Nanobody variants against a Streptomyces nuclear transport factor 2 family protein

The target is a nuclear transport factor 2 family protein from Streptomyces: MTITADSVRTLERTRIQAMLANDVTCLRTLISPQCSYVHTTGRLDTGESYLASLGDGLFRYEDLSVSDQSVTLQAATAVVVYRLSARIVIDAEPVVSESRCTAVWAERHDSIQVIAFQATPVKP

The starting nanobody, numbered sequentially along the chain, is: QLQLVESGGGLVQAGGSMRLSCAASGTLIIDVMGWHRQAPGKQRELVARIYDGSPYYDDSVKGRFTISRDNTKNTVYLQMNSLKVEDTAVYYCAALVKFGSLRRYWGQGTQVTVSS

Predicted structure:
């Protein structure tokens, strides 16, 4: 499977939709288990531990809005940068978040997956 | 492994102001800090939370209370202005930490009494 700007934009839309739907099965096809997943707090998860937290119901995305998205292709990878506004339920209570995010997509054997993700908080 | 120490409670007249502080000890990354309160005979209720520098307020305190966090001191503050008798409660500091699983930590609570 070959990375293009269009395929990556479609994959990012699919990933955001799966986050909103809490569709961990879909997300597992999009995120490498070994992905380095850095949260806005600096906490490092793997793709596997991030997905386990979603699957265990520890948090849930209620609303996600993506803006200012850009895609840069580099060999067999794509770097996607965007702004994310989020409403999240954590421990049954709401929080809101505003961040600048980078997702790195890479060609794998038979798929294209996120291998690195980092979010940096920005002022609301 | 995480201890939360509140300070700043006490007695204040209606219309007055008060600032609560809560310092977290330990080395854990704290994902969410916030304040809950419990009035006599009522359930503990959310007052305010702060996540990634973004505050969230219960409607009953919006515009009157301000939550802020100093990450260098791992301390959360609640500035309470225009206090009402209805704000009388024990205020509890809360922290949420993701450490394999999500864990919630509570302070011991501090009494805030608003007199008419």
């Amino acid at each position: 499977m070959t990375i293009t700007a269009d395929s990556v934009r479609t994959l990012e839309r699919t990933r955001i939709q799966a986050m909103l739907a809490n569709d961990v099965t879909c997300l597992r096809t999009l995120i490498s288990p070994q992905c380095s997943y850095v949260h806005t707090t600096g906490r490092l998860d793997t793709g596997e531990s991030y997905l386990a937290s979603l699957g265990d119901g520890l948090f849930r995305y209620e609303d996600l809005s993506v803006s200012d998205q850009s895609v840069t292709l580099q060999a067999a990878t794509a770097v996607v940068v965007y702004r994310l506004s989020a409403r999240i339920v954590i421990d049954a209570e709401p929080v809101v978040s505003e961040s600048r995010c980078t997702a790195v997509w890479a060609e794998r054997h038979d798929s294209i997956q996120v291998i690195a993700f980092q979010a940096t908080p920005v002022k609301p | 492994q995480l201890q939360l120490v509140e300070s700043g409670g006490g007695l204040v007249q209606a219309g007055g102001s008060m600032r609560l502080s809560c310092a977290a000890s330990g080395t854990l990354i704290i994902d969410v800090m916030g304040w809950h309160r419990q009035a006599p005979g009522k359930q503990r209720e959310l007052v305010a939370r702060i996540y990634d520098g973004s505050p969230y307020y219960d409607d009953s305190v919006k515009g009157r209370f301000t939550i802020s966090r100093d990450n260098t001191k791992n301390t959360v503050y609640l500035q309470m202005n225009s206090l009402k008798v209805e704000d009388t409660a024990v205020y509890y500091c809360a922290a949420l930490v993701k450490f394999g699983s999500l864990r919630r930590y509570w302070g011991q609570g501090t009494q805030v009494t608003v007199s008419s």

Every structure here is predicted, and every verdict on binding is inferred from those structures rather than measured.

Round 1 makes the mutation Asp52Tyr in the nanobody's CDR2, and predicted binding is weaker. Asp52 hydrogen-bonds to the target's Thr40 and Ser97 and rests against Thr40 and Pro121. With tyrosine, the calculation cannot place the binder reliably. The ring may be too bulky for this spot. The starting design remains the running best.

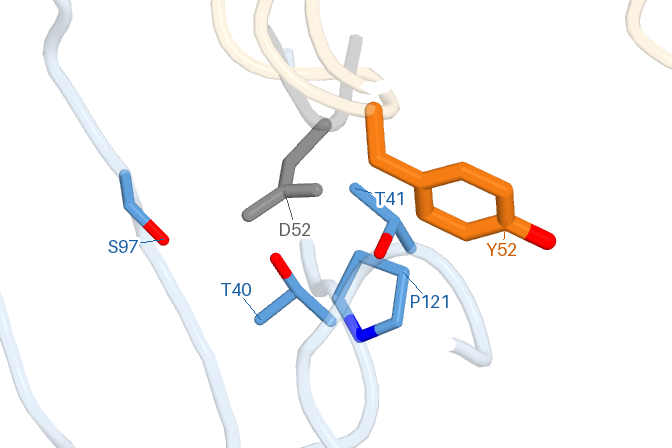
Asp52Tyr is shown with the old side chain in gray, the new one in orange, and target residues Thr40, Thr41, Ser97 and Pro121 in blue. Dashes in these pictures mark polar contacts in a single prediction; the text follows the consensus of the predictions, so the two can differ.

Round 2 tries Tyr56Gln/Leu96His, in CDR2 and CDR3, and the pair is strongly disfavored by the calculation. Tyr56 lies against the target's Pro94, and Leu96 against its Ile90 and Asp91. The variant has no dependable pose. Both mutations put more polar groups where the binder meets nonpolar side chains, a plausible cost, but their effects cannot be separated. Neither is kept.

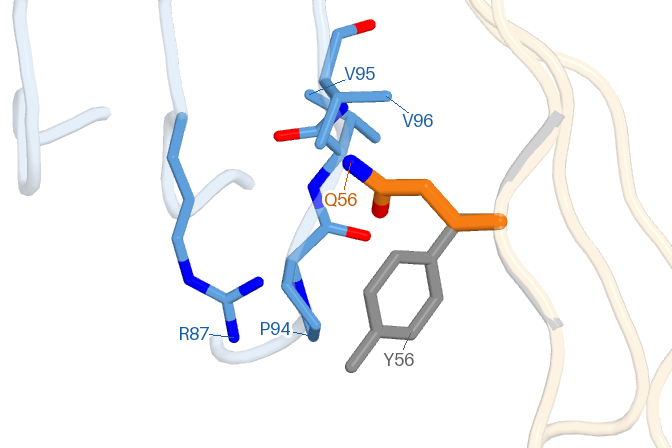
Tyr56Gln is shown near target Arg87, Pro94, Val95 and Val96, with the variant laid onto the earlier design's pose.

Round 3 introduces Lys98His in CDR3, which comes out ahead in the prediction. The lysine lies along the target's Arg43, makes a backbone hydrogen bond with it, forms a salt bridge with Asp45 and hydrogen-bonds to Ser53. Histidine keeps only packing and a hydrogen bond with Arg43. Elsewhere, binder Asp52 settles against target Ser97, and binder Ile29 loses its backbone hydrogen bond to Arg43. The contacts alone do not explain the gain, though removing a positive charge beside an arginine may help. Lys98His enters the running best.

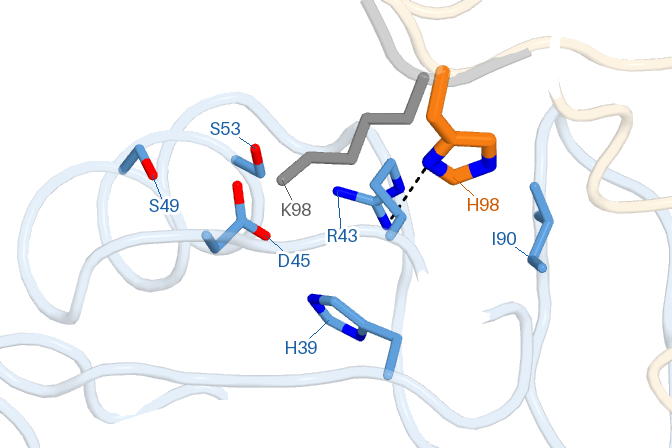
Lys98His is shown among target His39, Arg43, Asp45, Ser49, Ser53 and Ile90.

Round 4 tests Arg104Glu in CDR3, and the variant is predicted to bind far worse. Arg104 forms salt bridges with the target's Asp91 and Glu93 and hydrogen-bonds to the backbone of Asp91. Glutamate yields no trustworthy complex, probably because it brings a negative charge to an already acidic patch. Arg104 stays.

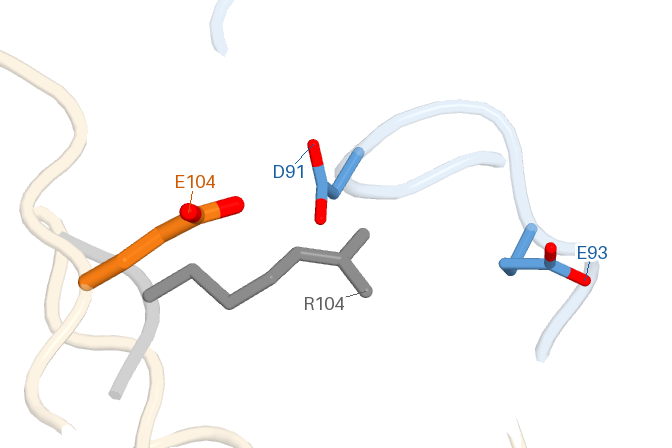
Arg104Glu is shown beside target Asp91 and Glu93.

Round 5 makes Asp52Gly in CDR2, and predicted binding is stronger. The aspartate's hydrogen bonds to target Thr40 and Ser97 disappear, and glycine only grazes Thr40, Thr41 and Pro121. Meanwhile, binder Tyr51 gains contact with Thr40 and binder Ile29 with Arg43, although binder Asp31 stops packing against Thr41. Together with the tyrosine result, this suggests that space at position 52 is worth more than the aspartate's hydrogen bonds, perhaps because it lets the neighboring ring settle. The running best now carries Asp52Gly/Lys98His.

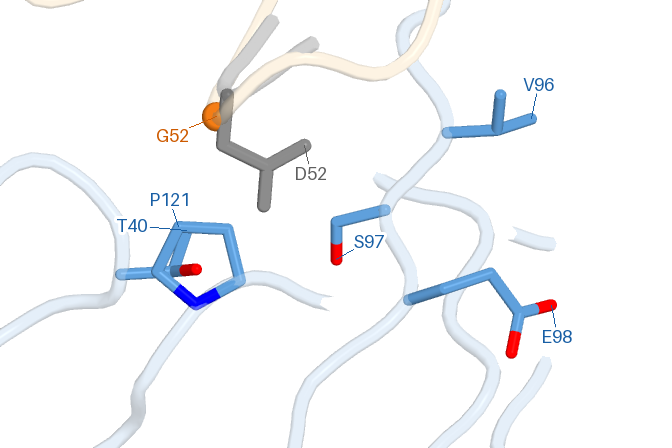
Asp52Gly is shown with target Thr40, Val96, Ser97, Glu98 and Pro121.

Round 6 tries Arg49Tyr in CDR2, which comes out behind in the prediction. Arg49 hydrogen-bonds to the backbone of the target's Ile90 and Glu93, forms a salt bridge with Glu93, and lies against Glu93 and Val95. Tyrosine preserves the packing but none of the polar bonds. New contacts from binder Leu46 to target Pro94 and from binder Leu96 to target Glu93 apparently fail to compensate. Arg49 is retained.

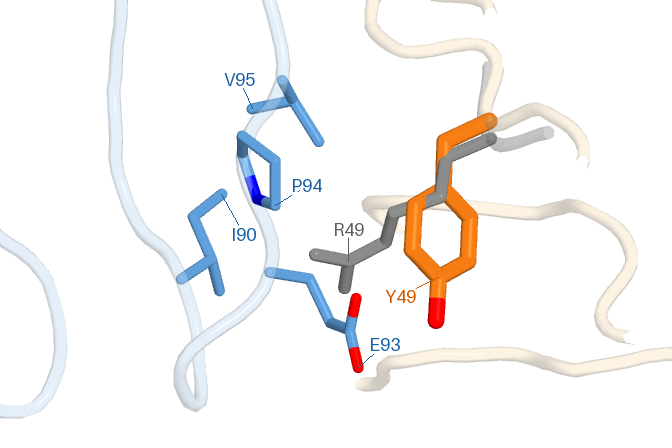
Arg49Tyr is shown next to target Ile90, Glu93, Pro94 and Val95.

Round 7 tests Tyr51Ile, also in CDR2, and predicted binding is much weaker. Tyr51 spans a broad patch of the target, from loop residues Thr40 and Thr41 to strand residues Ile88, Ile90, Val95 and Ser97. The isoleucine variant finds no convincing placement. A shorter, branched side chain probably cannot cover the same surface, even though it is hydrophobic. The running best is unchanged.

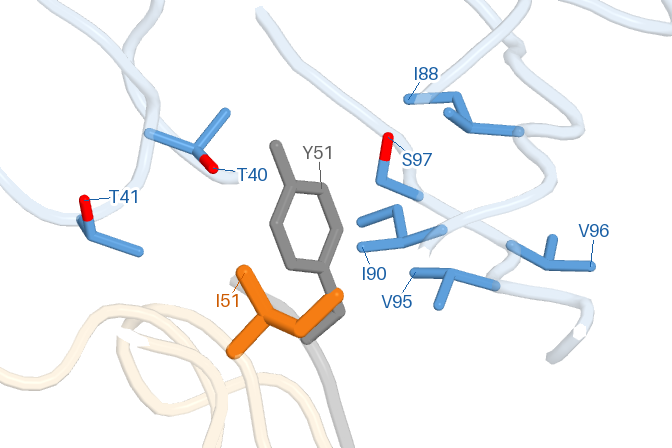
Tyr51Ile is shown with target Thr40, Thr41, Ile88, Ile90, Val95, Val96 and Ser97.

Round 8 makes His98Leu in CDR3, and the calculation favors it. In the running best, His98 leans on the target's Arg43 and hydrogen-bonds to Ser53. Leucine makes a backbone hydrogen bond with Arg43 and reaches target Ile90, while binder Ile29 recovers its own backbone bond to Arg43. In exchange, binder Leu96 and Leu102 lose contact with Ile90, and binder Arg49 loses its salt bridge to Glu93. The progression from lysine through histidine to leucine suggests that this site prefers an uncharged, nonpolar side chain. The running best becomes Asp52Gly/Lys98Leu relative to the start.

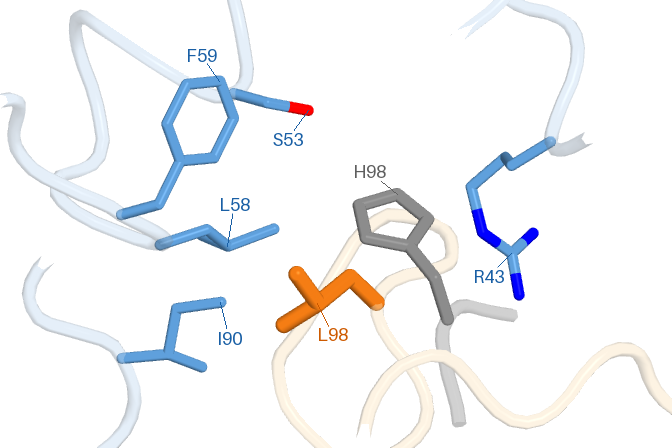
His98Leu is shown among target Arg43, Ser53, Leu58, Phe59 and Ile90.

Round 9 introduces Leu102Asn in CDR3, which is predicted to be very harmful. Leu102 rests against the target's Asp91, whereas asparagine holds no consistent contact. Binder Leu98 also loses its backbone bond to Arg43, and framework Leu46 no longer packs against target Glu93. There are gains, as binder His36 and Arg49 form a hydrogen bond and a salt bridge with Glu93 and binder Leu96 returns to Ile90, but they seem insufficient. Leu102 may help hold CDR3 in shape, and it stays.

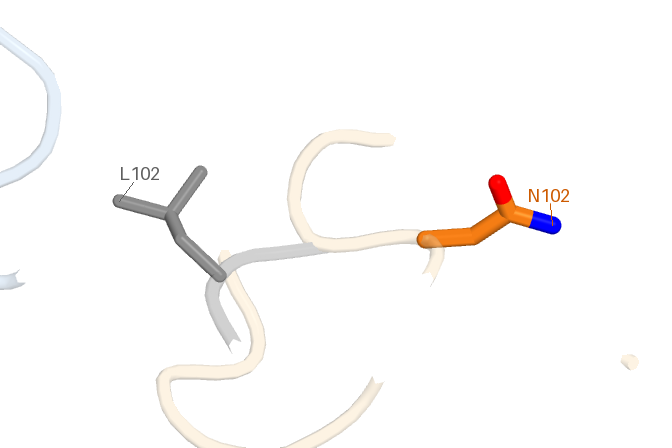
Leu102Asn is shown with the old binder laid onto the new pose and no target residue near enough to draw.

Round 10 combines Leu96Ile/Phe99Asp in CDR3, and the variant is predicted to bind better. Leu96 touches only the target's Asp91, while isoleucine reaches Ile90 as well. Phe99 lies against target Arg43, which the aspartate merely brushes. The gain could come from the added hydrophobic contact, from a negative charge near the arginine, or from both; no variant separates them. Both mutations join the running best.

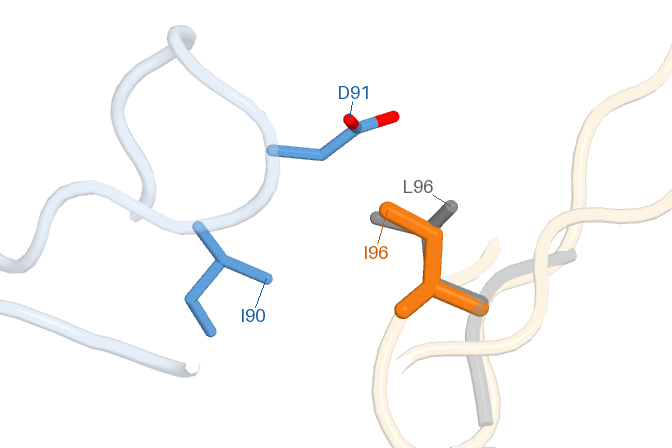
Leu96Ile is shown beside target Ile90 and Asp91.

Round 11 tries Tyr51Gln, which falls far behind in the prediction. Tyrosine still covers the target patch around Ile88, Ile90 and Val95, and with glutamine the binder's position becomes uncertain. A flexible polar amide is probably a poor substitute for a flat ring on this largely nonpolar surface. The mutation is dropped.

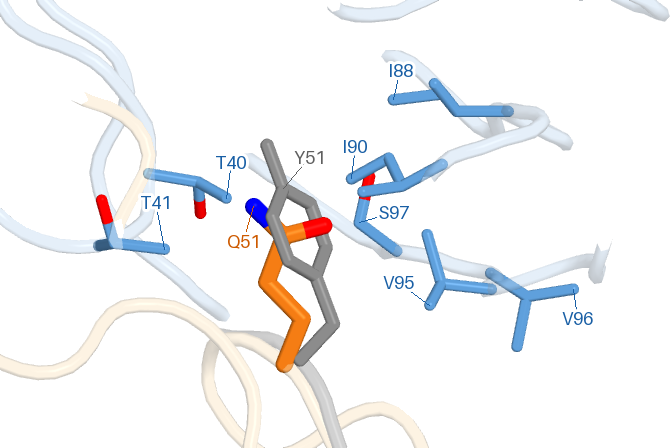
Tyr51Gln is shown near target Thr40, Thr41, Ile88, Ile90, Val95 and Ser97, with the variant laid onto the earlier design's pose.

Round 12 tests Tyr51Ala, and the calculation strongly disfavors it. Alanine keeps contact with the target's Val95 but gives up Thr40, Thr41, Ile88, Ile90 and Ser97. Binder Asp31 also loses its hydrogen bond to Thr41, which suggests that the ring helps seat CDR1 as well as filling its own site. Tyr51 is kept.

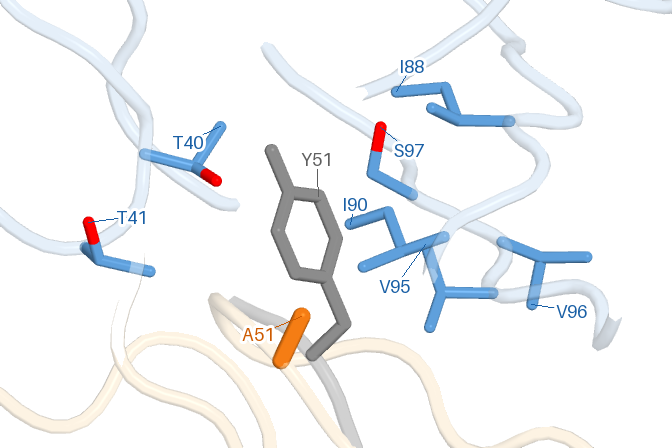
Tyr51Ala is shown with target Thr40, Thr41, Ile88, Ile90, Val95 and Ser97.

Round 13 makes Tyr51Leu/Gly100Arg, in CDR2 and CDR3, and predicted binding is weaker. Like alanine, leucine retains only Val95 from the tyrosine's target contacts. Gly100 skims the target's Ser53 and Leu58, and arginine skims only Leu58. Binder Arg104 adds packing against Asp91. The missing ring is the likely cost. The drop is smaller than with the other Tyr51 replacements, but either mutation could account for that. Neither is carried forward.

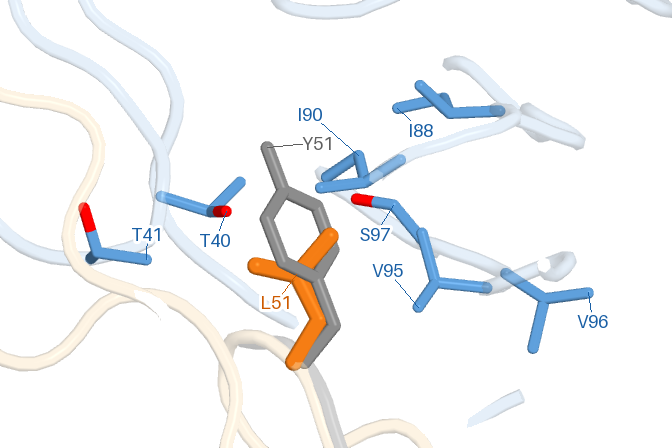
Tyr51Leu is shown among target Thr40, Thr41, Ile88, Ile90, Val95 and Ser97.

Round 14 introduces Asp31Gln in CDR1, and the variant is predicted to bind far worse. Asp31 hydrogen-bonds to the target's Thr41 and sits against Arg43 in a salt bridge. No reliable pose emerges with glutamine. Being neutral, it cannot form the salt bridge, and its extra length may also spoil the hydrogen bond. Asp31 stays.

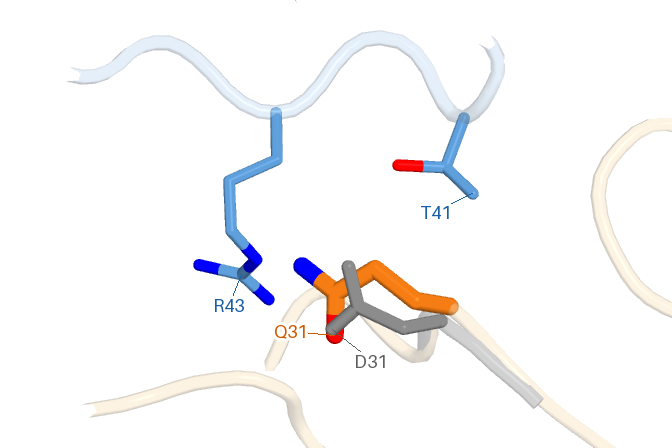
Asp31Gln is shown beside target Thr41 and Arg43, with the variant laid onto the earlier design's pose.

Round 15 tries Ser101Gln in CDR3, and predicted binding is about the same. Serine and glutamine each make only glancing contact with the target's Leu58, so there seems to be little to gain or lose. The running best keeps serine.

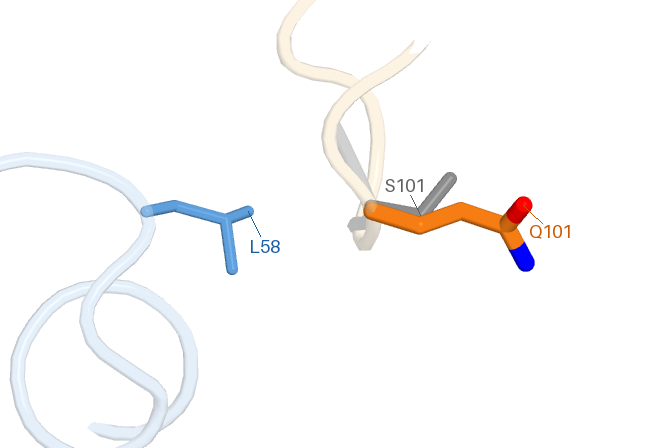
Ser101Gln is shown near target Leu58.

Round 16 tests Ser101Asp, which is predicted to be harmless but no real help. Aspartate, like serine, scarcely reaches target Leu58. The position accepts both a longer side chain and a negative charge, as expected at the edge of an interface. The running best is again unchanged.

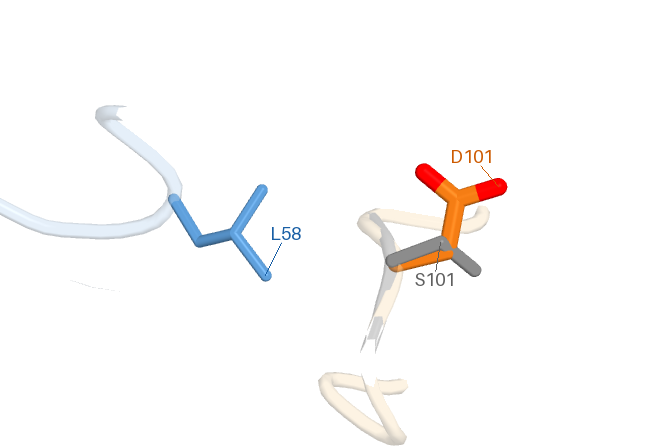
Ser101Asp is shown near target Leu58.

Round 17 combines Gly52Ile/Arg104Tyr, in CDR2 and CDR3, and comes out far behind in the prediction. Isoleucine presses against the target's Thr40, Thr41 and Pro121, which glycine only grazes. Tyrosine replaces the arginine's salt bridge to target Asp91 with a hydrogen bond and packing. Binder Ser54 gains a hydrogen bond to the backbone of Val96, but binder Asp31 loses its bond to Thr41 and its packing against Arg43, and binder Val32 leaves Ile90. Crowding at 52 and loss of positive charge at 104 would each fit earlier rounds, though their shares are unknown. Neither mutation is kept.

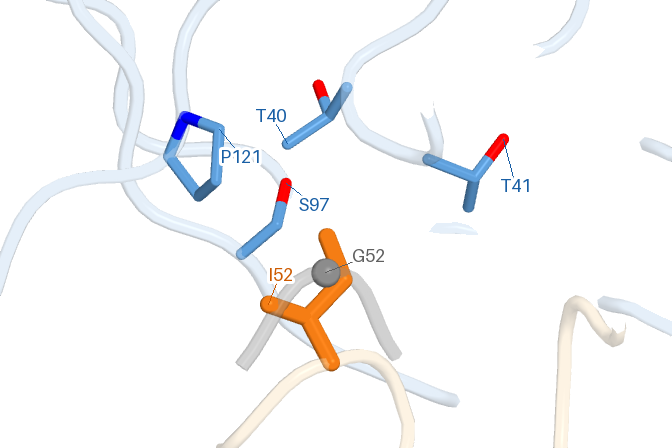
Gly52Ile is shown with target Thr40, Thr41, Ser97 and Pro121.

The best design overall is the one from round 10, carrying Asp52Gly/Leu96Ile/Lys98Leu/Phe99Asp. It is predicted to bind far better than the start, and its interface is modelled with confidence.

Its sequence is: QLQLVESGGGLVQAGGSMRLSCAASGTLIIDVMGWHRQAPGKQRELVARIYGGSPYYDDSVKGRFTISRDNTKNTVYLQMNSLKVEDTAVYYCAAIVLDGSLRRYWGQGTQVTVSS

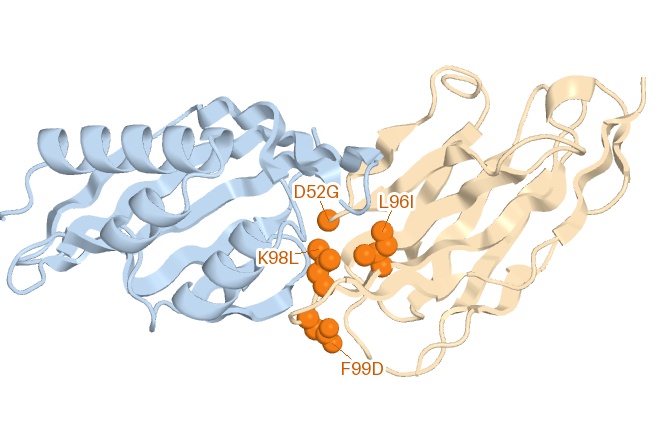
The whole final complex is shown with the target in pale blue, the binder in pale orange, and the side chains that differ from the start as orange spheres.

Against this target, the predictions favor a binder that covers the nonpolar strand surface at Ile88, Ile90 and Val95 and matches the charges on either side. Binder Tyr51 provides the broadest cover, and every variant lacking it falls behind. Val32, Ile96 and Leu98 add aliphatic contact with target Ile90, with leucine preferred over histidine or lysine at 98. Glycine is the best residue tried at 52, apparently because it leaves room beside the tyrosine.

On one side of that core, the predictions favor aspartate at binder position 31, facing target Thr41 and Arg43, supported by backbone hydrogen bonds from binder Ile29 and Leu98. On the acidic side, they favor arginine at 49 for bonding to the backbone of target Ile90 and Glu93, arginine at 104 for pairing with Asp91, and leucine at 102 against that same residue. Binder Tyr56, Ile96 and Asp99 are supported only by paired mutations, while position 101 tolerates both polar replacements tried.

The calculations argue against removing the ring at 51, adding bulk at 52, putting an acid at 104, making 102 small and polar, or giving up the polar bonds at 31 and 49.